Designing a minibinder against an IrrE N-terminal-like domain

The surface this binder covers, on an IrrE N-terminal-like domain-containing protein from Oceanospirillaceae, has two parts: a loop rich in aromatic side chains, and a short helical stretch where hydrophobic and basic residues mingle. The binder is a 65-residue miniprotein with three helices. All structures and binding changes described here are computational predictions, not laboratory observations.

The target sequence: MDFRYLTPGEKELARSVFFNEIDYSKIRIYNRKWQFFQPKDRAMAPNGNIYYPQGSNQYSSNFYNADIHKRATFIHELGHVWQHQNKINVKLRGTFERSYDYLPLSPDTNFNDLGIEQQAQMIRDYYYLMHGFRGDGWPDIEIYKLVIPFIK

The starting binder: VTVEELAARYRERTPDKGDPRDPDFDPESQSFLGMAFAAYFRTRDPEKKAEAAAFILDEAGEVLQ

Modelled complex:
Amino acid sequence: MDFRYLTPGEKELARSVFFNEIDYSKIRIYNRKWQFFQPKDRAMAPNGNIYYPQGSNQYSSNFYNADIHKRATFIHELGHVWQHQNKINVKLRGTFERSYDYLPLSPDTNFNDLGIEQQAQMIRDYYYLMHGFRGDGWPDIEIYKLVIPFIK
Amino acid sequence: VTVEELAARYRERTPDKGDPRDPDFDPESQSFLGMAFAAYFRTRDPEKKAEAAAFILDEAGEVLQ
Repeated sequence: MDFRYLTPGEKELARSVFFNEIDYSKIRIYNRKWQFFQPKDRAMAPNGNIYYPQGSNQYSSNFYNADIHKRATFIHELGHVWQHQNKINVKLRGTFERSYDYLPLSPDTNFNDLGIEQQAQMIRDYYYLMHGFRGDGWPDIEIYKLVIPFIK
Repeated sequence: VTVEELAARYRERTPDKGDPRDPDFDPESQSFLGMAFAAYFRTRDPEKKAEAAAFILDEAGEVLQ
């Protein structure tokens, strides 16, 4: 097979963010490019599956055992899987919604008004915060819990 | 419609992304369509150029109407 499913550990880490909002059984992980022009070190989730080019510095055969940065990028791509499973056309919107920068983030931020990359990046940064990592300008984790609609 | 015409529409719709023909264009663009245009204009491999063209013609018909 030229793909794999999520490991039990990968489902566990994904459930810590997405709970039951994703059907994890439908997700295929490819260790190959989706298109030849995909940069080697850029993961992509254009269609509800995740593509890691061979030799990618972001890939792991089991993200449960990976470093925080690989896990965070995996969570970012799962954000696009969530969007796809919620009938968002990730490819179409991704052509025009190019910003990753969701800051400043406040309790008044409307998640559904954000672009698809801003949404996925906010979810990624929430995962970093859960694990004790913080970037410049990130507000308290409670703001992320308030804004991200499926975080409990 | 041609790849050239679609590239013009892309530049009009996404002017803040720069021109894929420009040597300063950042290929780390998040749009796969933008990366495909960059590949089409920059590659010296005729097979890859044709693949990029095919992707652009297929995907851009919906997006750049």

The binder's second and third helices lie against the target's aromatic loop, W34 to F37. The end of its third helix reaches target K91, L92, T95 and F96, while its first helix and the long loop after it meet F96 and R98. Each variant is compared with the parent sequence, meaning the best design up to that point. Changes always refer to the binder.

The first variant combines E28T and K48F. Loop residue E28 only grazes target P39 and R42, while K48, in the third helix, rests against target F36. The predicted effect is negative, and the complex can no longer be placed reliably. Without a trustworthy structure, neither change can be singled out.

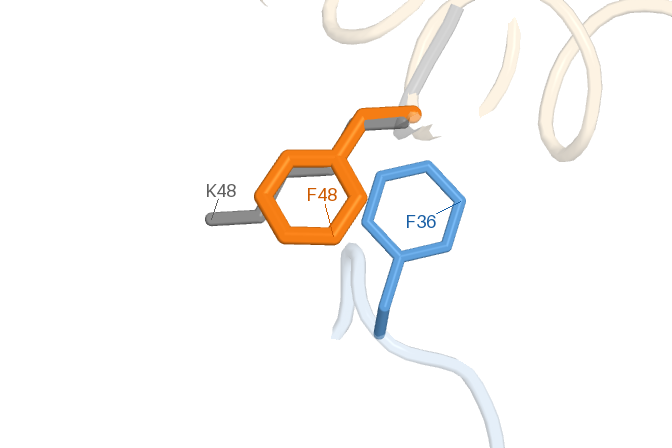
K48F beside target F36, with the old side chain gray, the new one orange and the target blue. Here and below, any dashes link polar atoms that lie close in one sampled model; some don't hold up in repeat predictions, and the text doesn't count them.

Q30P alters a binder loop residue whose backbone hydrogen-bonds to target R42 and R98. Modelled affinity is essentially unchanged. Proline leans on R98 but makes neither bond, and binder M35 loses touch with R42, so those bonds seem replaceable. The parent sequence stays.

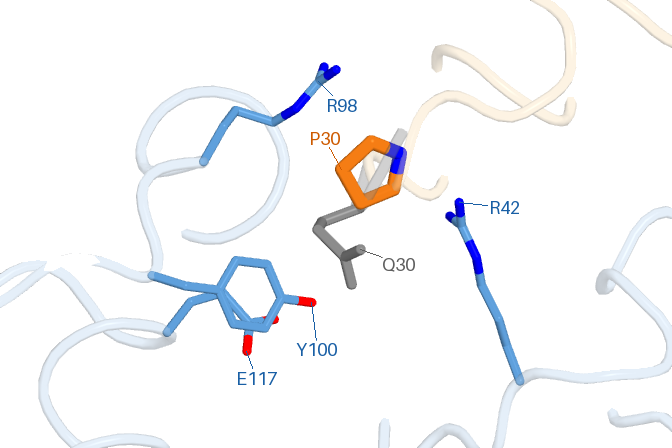
Q30P with target R42, R98, Y100 and E117.

Next come Y10F in the first helix and E62P in the third. Y10 brushes target T95, and E62 brushes target N89 and L92. The predicted effect is neutral. Neither new residue keeps a consistent contact, suggesting that these fringe positions contribute little here, and the pair is set aside.

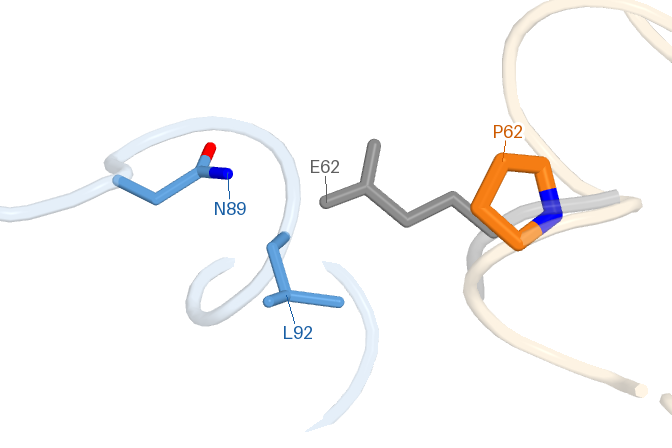
E62P near target N89 and L92.

M35R replaces a second-helix methionine lying against target F37, P39 and R42. This change is expected to enhance affinity, and it enters the parent sequence. The arginine keeps the P39 contact, probably through its aliphatic stem, although its charge sits near R42. Binder E59 settles against target K91, while the binder's K17 contact with R98 and Q30 bond to R42 disappear. These contacts do not readily explain the gain.

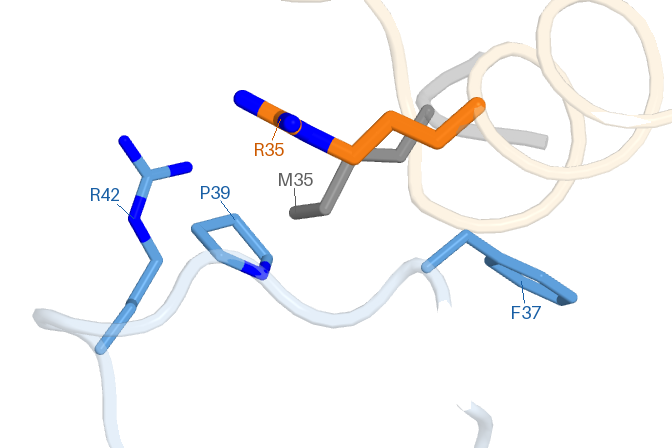
M35R with target F37, P39 and R42.

Y10L and R13M both fall in the first helix, where Y10 skims target T95 and R13 lies against target F96. The modelled interaction gets weaker. Both replacements keep similar contacts; binder S29 gains a backbone bond to target R98, and binder V63 leaves T95. Losing the positive charge at 13 may matter, but so may losing the ring at 10.

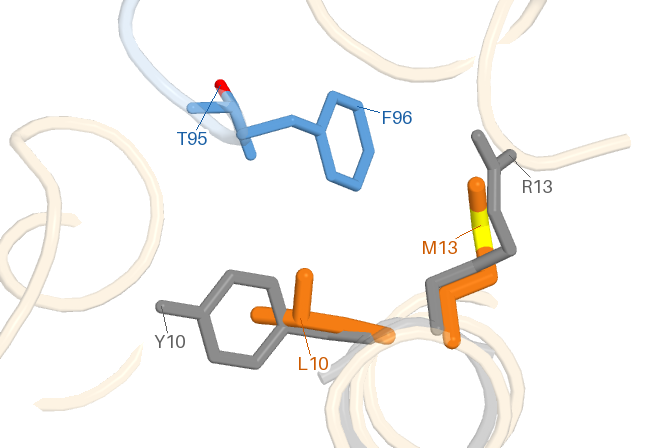
R13M and Y10L with target T95 and F96.

S31H and L33N sit around the start of the second helix. S31 touches target T95 and R98, and L33 makes glancing contact with T95. The predicted effect is strongly negative. Asparagine does hydrogen-bond to T95, but histidine retains only R98, and binder Q30 loses its backbone bond to that arginine. Perhaps the loop has no room for a ring, or position 33 needs to stay hydrophobic.

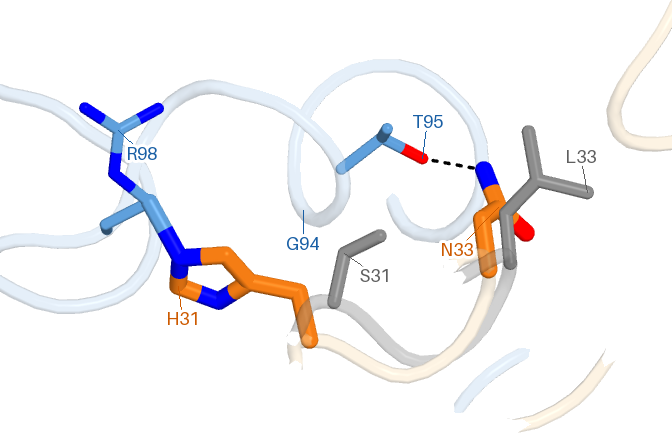
S31H and L33N with target G94, T95 and R98.

Another variant pairs Q30N with E59L. The Q30 backbone bonds to target R98, and E59, in the third helix, lies along target K91 and forms a salt bridge with it. Predicted affinity holds about level, so the parent sequence stands. Leucine contacts K91 and L92, and binder E62 also meets L92. N30 drifts from R98, which bonds to the backbone of binder S29 instead. Hydrophobic contact may be compensating for the lost salt bridge.

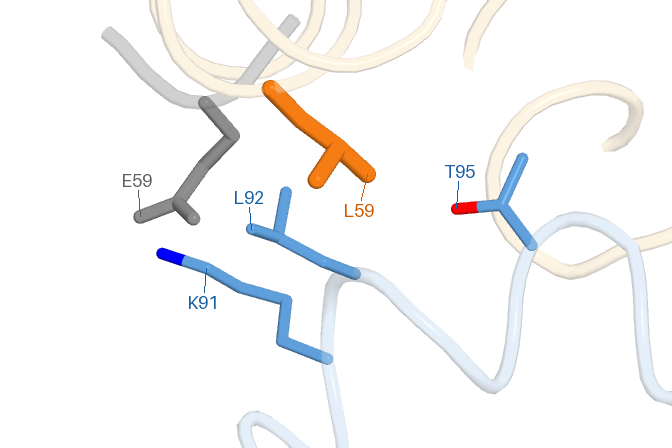
E59L with target K91, L92 and T95.

L33F and F55L exchange leucine and phenylalanine between the second and third helices. L33 is at the edge of target T95, whereas F55 nestles against target W34, Q35 and F37. The pair is expected to reduce affinity sharply, and no dependable binding arrangement emerges. Removing a ring from that aromatic cluster is a plausible cause, though added bulk at 33 could also be responsible.

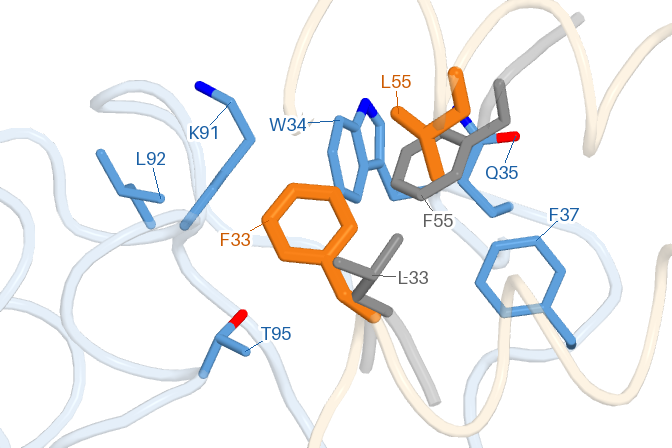
F55L and L33F with target W34, Q35, F37, K91, L92 and T95.

L33R with E59D changes the leucine beside target T95 and shortens the acid paired with target K91. Here the modelled interaction gets much weaker. The binder shifts: R33 meets target F96, D59 only grazes target R98, and binder T14, Q30 and S31 lose their holds on F96, R98 and T95, respectively. Aspartate may be too short to lie along K91, and a charge at 33 may disturb the fit.

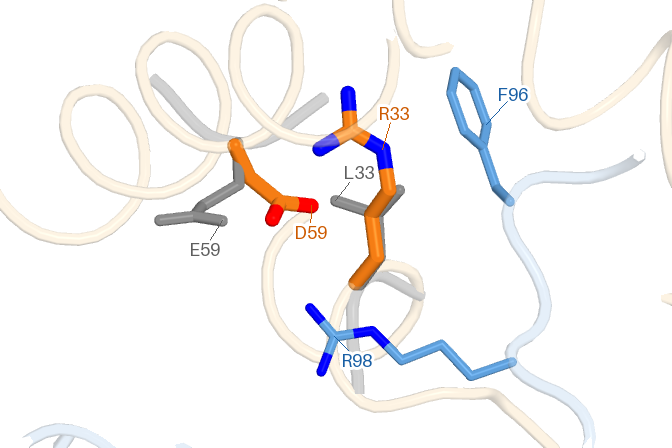
E59D and L33R with target F96 and R98, the old binder laid onto the new pose.

Q30N is now combined with A60G. Q30 makes its backbone bond to target R98, while A60, in the third helix, has no lasting contact with the target. The predicted effect is positive, and both changes are carried forward. N30 keeps the R98 bond, and binder R35 gains a hydrogen bond to the backbone of target F37. G60 stays off the interface, so any contribution is presumably indirect, perhaps letting the helices settle differently.

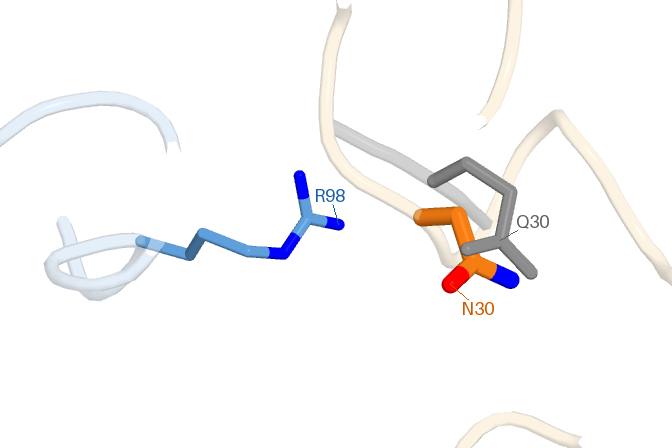
Q30N beside target R98.

R13M and E59T replace the arginine on target F96 and the glutamate on target K91. Together they are expected to reduce affinity. M13 still meets F96, but T59 turns to target L92 and T95. Contacts around T95 rearrange, and binder N30 and R35 lose their hydrogen bonds. R13M has now appeared in two unfavorable variants, which casts suspicion on it, though leaving K91 could be costly too.

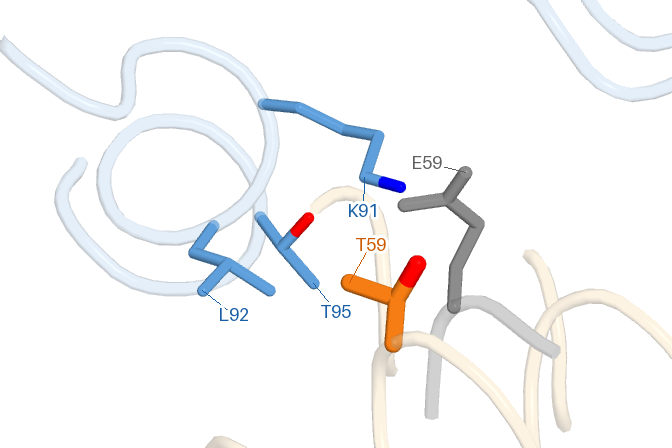
E59T with target K91, L92 and T95.

E62R reverses a charge near the end of the third helix, where the glutamate just reaches target N89. The modelled interaction is much the same, and the change is not kept. The arginine lies near target K91, but a flexible side chain at this edge can probably tolerate the repulsion.

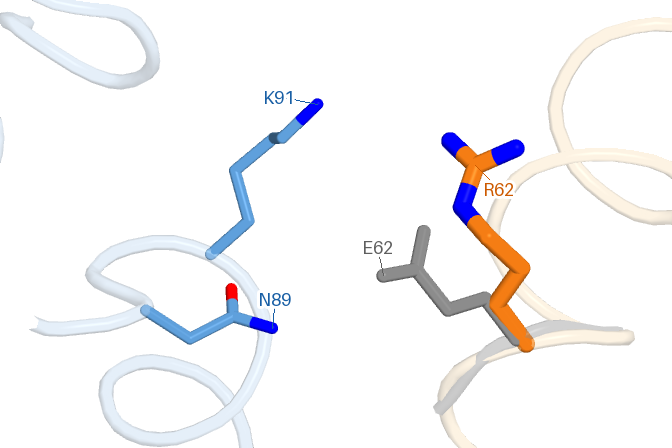
E62R with target N89 and K91.

R13K swaps the arginine against target F96 for the other long basic residue. No real change in affinity is predicted, and arginine stays. Lysine makes the same contact. Either can offer an aliphatic stem and a positive charge to an aromatic ring, whereas methionine lacks the charge.

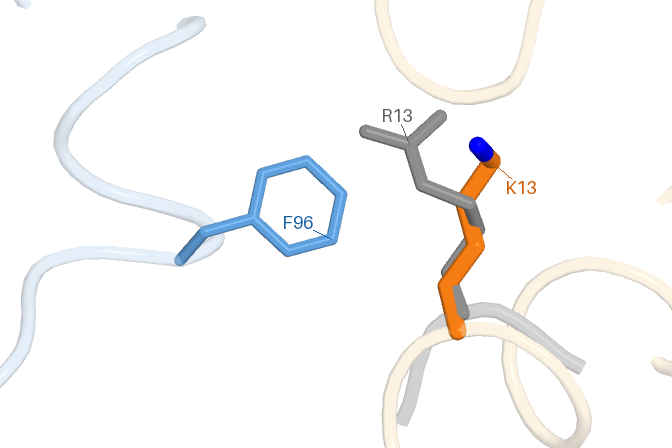
R13K beside target F96.

E59R reverses the charge of the glutamate that lies along target K91 and pairs with it. A large drop in affinity is predicted. The arginine finds no stable partner, and the binder's N30, S31 and V63 let go of target R98, T95 and L92, respectively. Repulsion from K91 is the likely cause, apparently harder to escape here than at position 62.

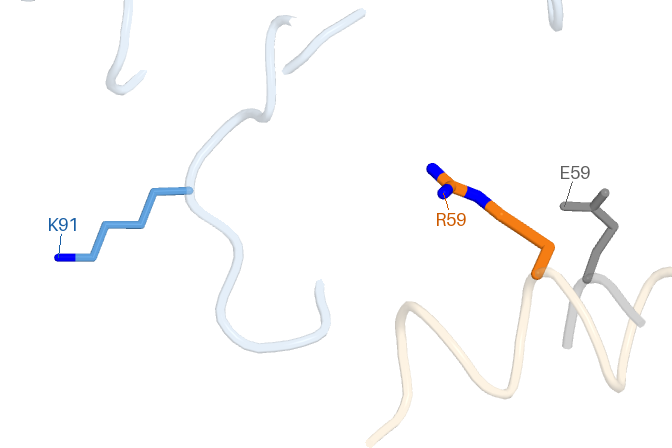
E59R beside target K91.

N30D and V63L involve the loop residue whose backbone bonds to target R98 and the third-helix valine tucked among target L92, T95 and F96. The predicted effect is severely negative, leaving the binder's position uncertain. Leucine may overfill a site that suits valine, but the new negative charge in the loop cannot be excluded.

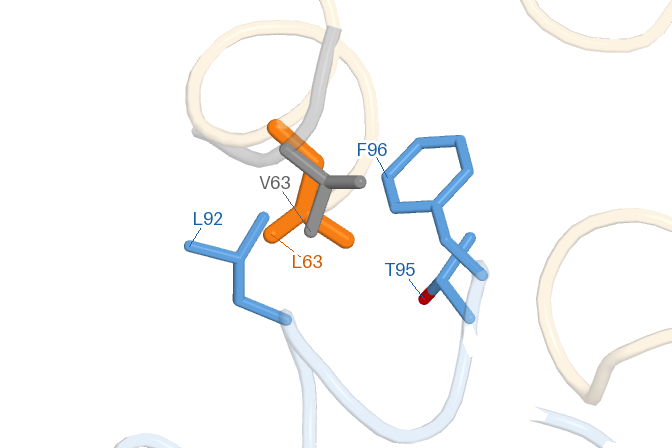
V63L with target L92, T95 and F96.

K48Y, on its own, replaces the lysine resting on target F36. The modelled interaction weakens drastically, again without a credible complex. Both aromatic replacements at 48 have now coincided with loss of a defined pose. Lysine's slender chain and charge probably suit F36 in a way that a bulky ring does not.

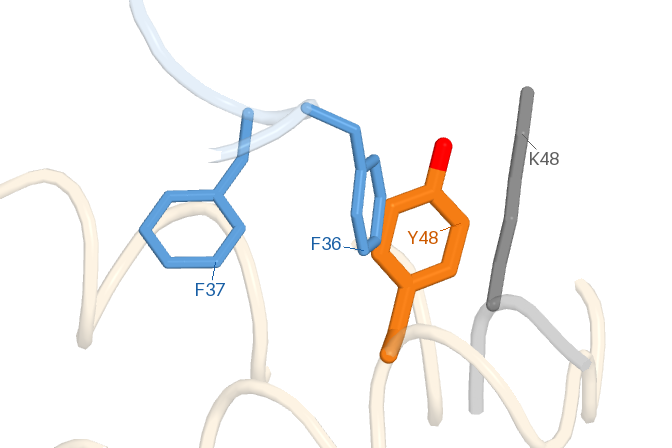
K48Y with target F36 and F37, the variant laid onto the earlier design's pose.

R35A and V63N act on both parts of the site. R35 bonds to the backbone of target F37 and lies on P39, while V63 contacts target L92, T95 and F96. This variant is expected to reduce affinity greatly. Alanine scarcely reaches F37, and asparagine keeps only L92. New contacts from binder E28 and N30 to target P39 and R42 evidently fail to compensate. Both the shortened side chain and the polar group in a hydrophobic patch could contribute.

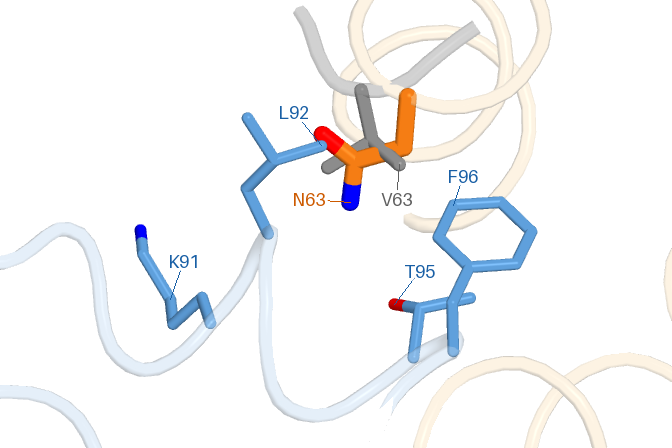
V63N with target K91, L92, T95 and F96.

E59L is then tested alone, replacing the glutamate paired with target K91. The modelled interaction gets stronger, and leucine joins the parent sequence. It contacts K91 and L92, binder E62 meets L92, and neighboring binder D58 takes over the salt bridge. The site seems to welcome a nonpolar side chain along the lysine's stem. This design differs from the earlier, neutral Q30N and E59L variant only by A60G, which suggests that the glycine helps in this setting.

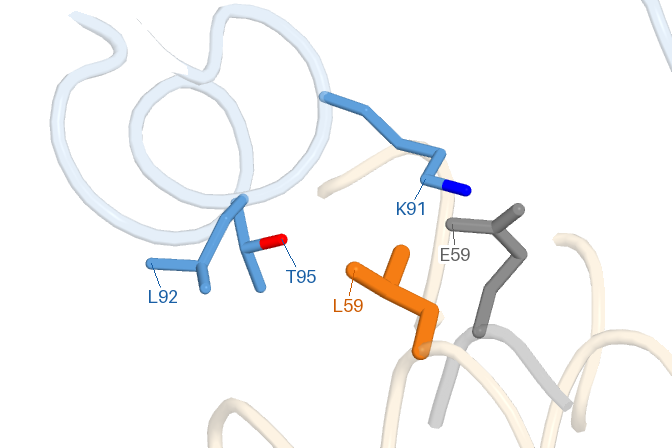
E59L against target K91, L92 and T95.

T14V and K17Y lie in the loop after the first helix. T14 touches target F96, and K17 holds its positive charge close to target R98. The pair is expected to enhance affinity and is kept. Valine maintains the F96 contact, while tyrosine lies against R98 and hydrogen-bonds to the F96 backbone. Trading repulsion for a ring beside the arginine is a reasonable explanation, though valine may share the credit. The gain comes despite losing the binder's N30 bond to R98, D58 salt bridge and L59 contact with L92.

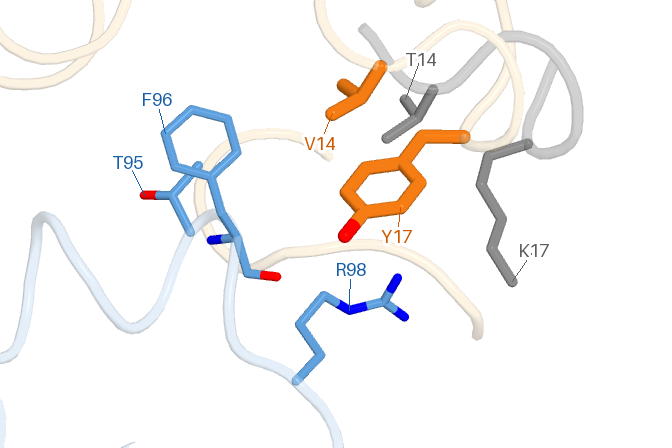
K17Y and T14V with target T95, F96 and R98.

That variant is the best overall, carrying T14V, K17Y, Q30N, M35R, E59L and A60G. Its interface is modelled with confidence, and its predicted binding is far better than that of the starting binder.

The final sequence: VTVEELAARYRERVPDYGDPRDPDFDPESNSFLGRAFAAYFRTRDPEKKAEAAAFILDLGGEVLQ

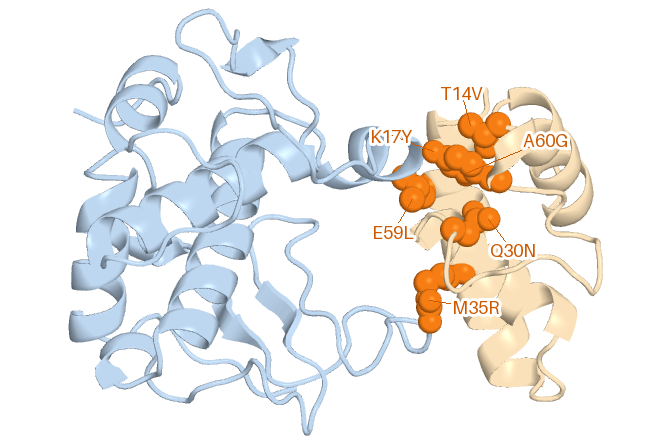
The whole final complex, target pale blue and binder pale orange, with side chains that differ from the start as orange spheres.

For the target's aromatic loop, the predictions favor keeping binder F32 and F55 against W34 and F37, with small alanines at 36 and 39 alongside, although only F55 among these was varied, and never alone. They favor lysine at 48 beside target F36, and arginine at 35 to lie on target P39 and reach the F37 backbone.

On the target's helical side, they favor leucine at binder position 59 against K91, and a compact hydrophobic valine at 63 against L92 and F96. Target F96 also suits a long basic residue at 13, while valine at 14 and tyrosine at 17 together serve F96 and R98. Near target T95, binder S31 and L33 are best retained, with the caveat that they, like V63, were only changed in pairs. Positions 30 and 62 are more forgiving, and glycine at 60 seems to help indirectly.

The clearest things to avoid are an aromatic ring at 48 and a positive charge at 59. Methionine at 13 and bulkier or polar residues at 33 and 63 are also suspect. Overall, the predictions favor snug nonpolar and aromatic contacts over preserving any particular salt bridge or loop hydrogen bond.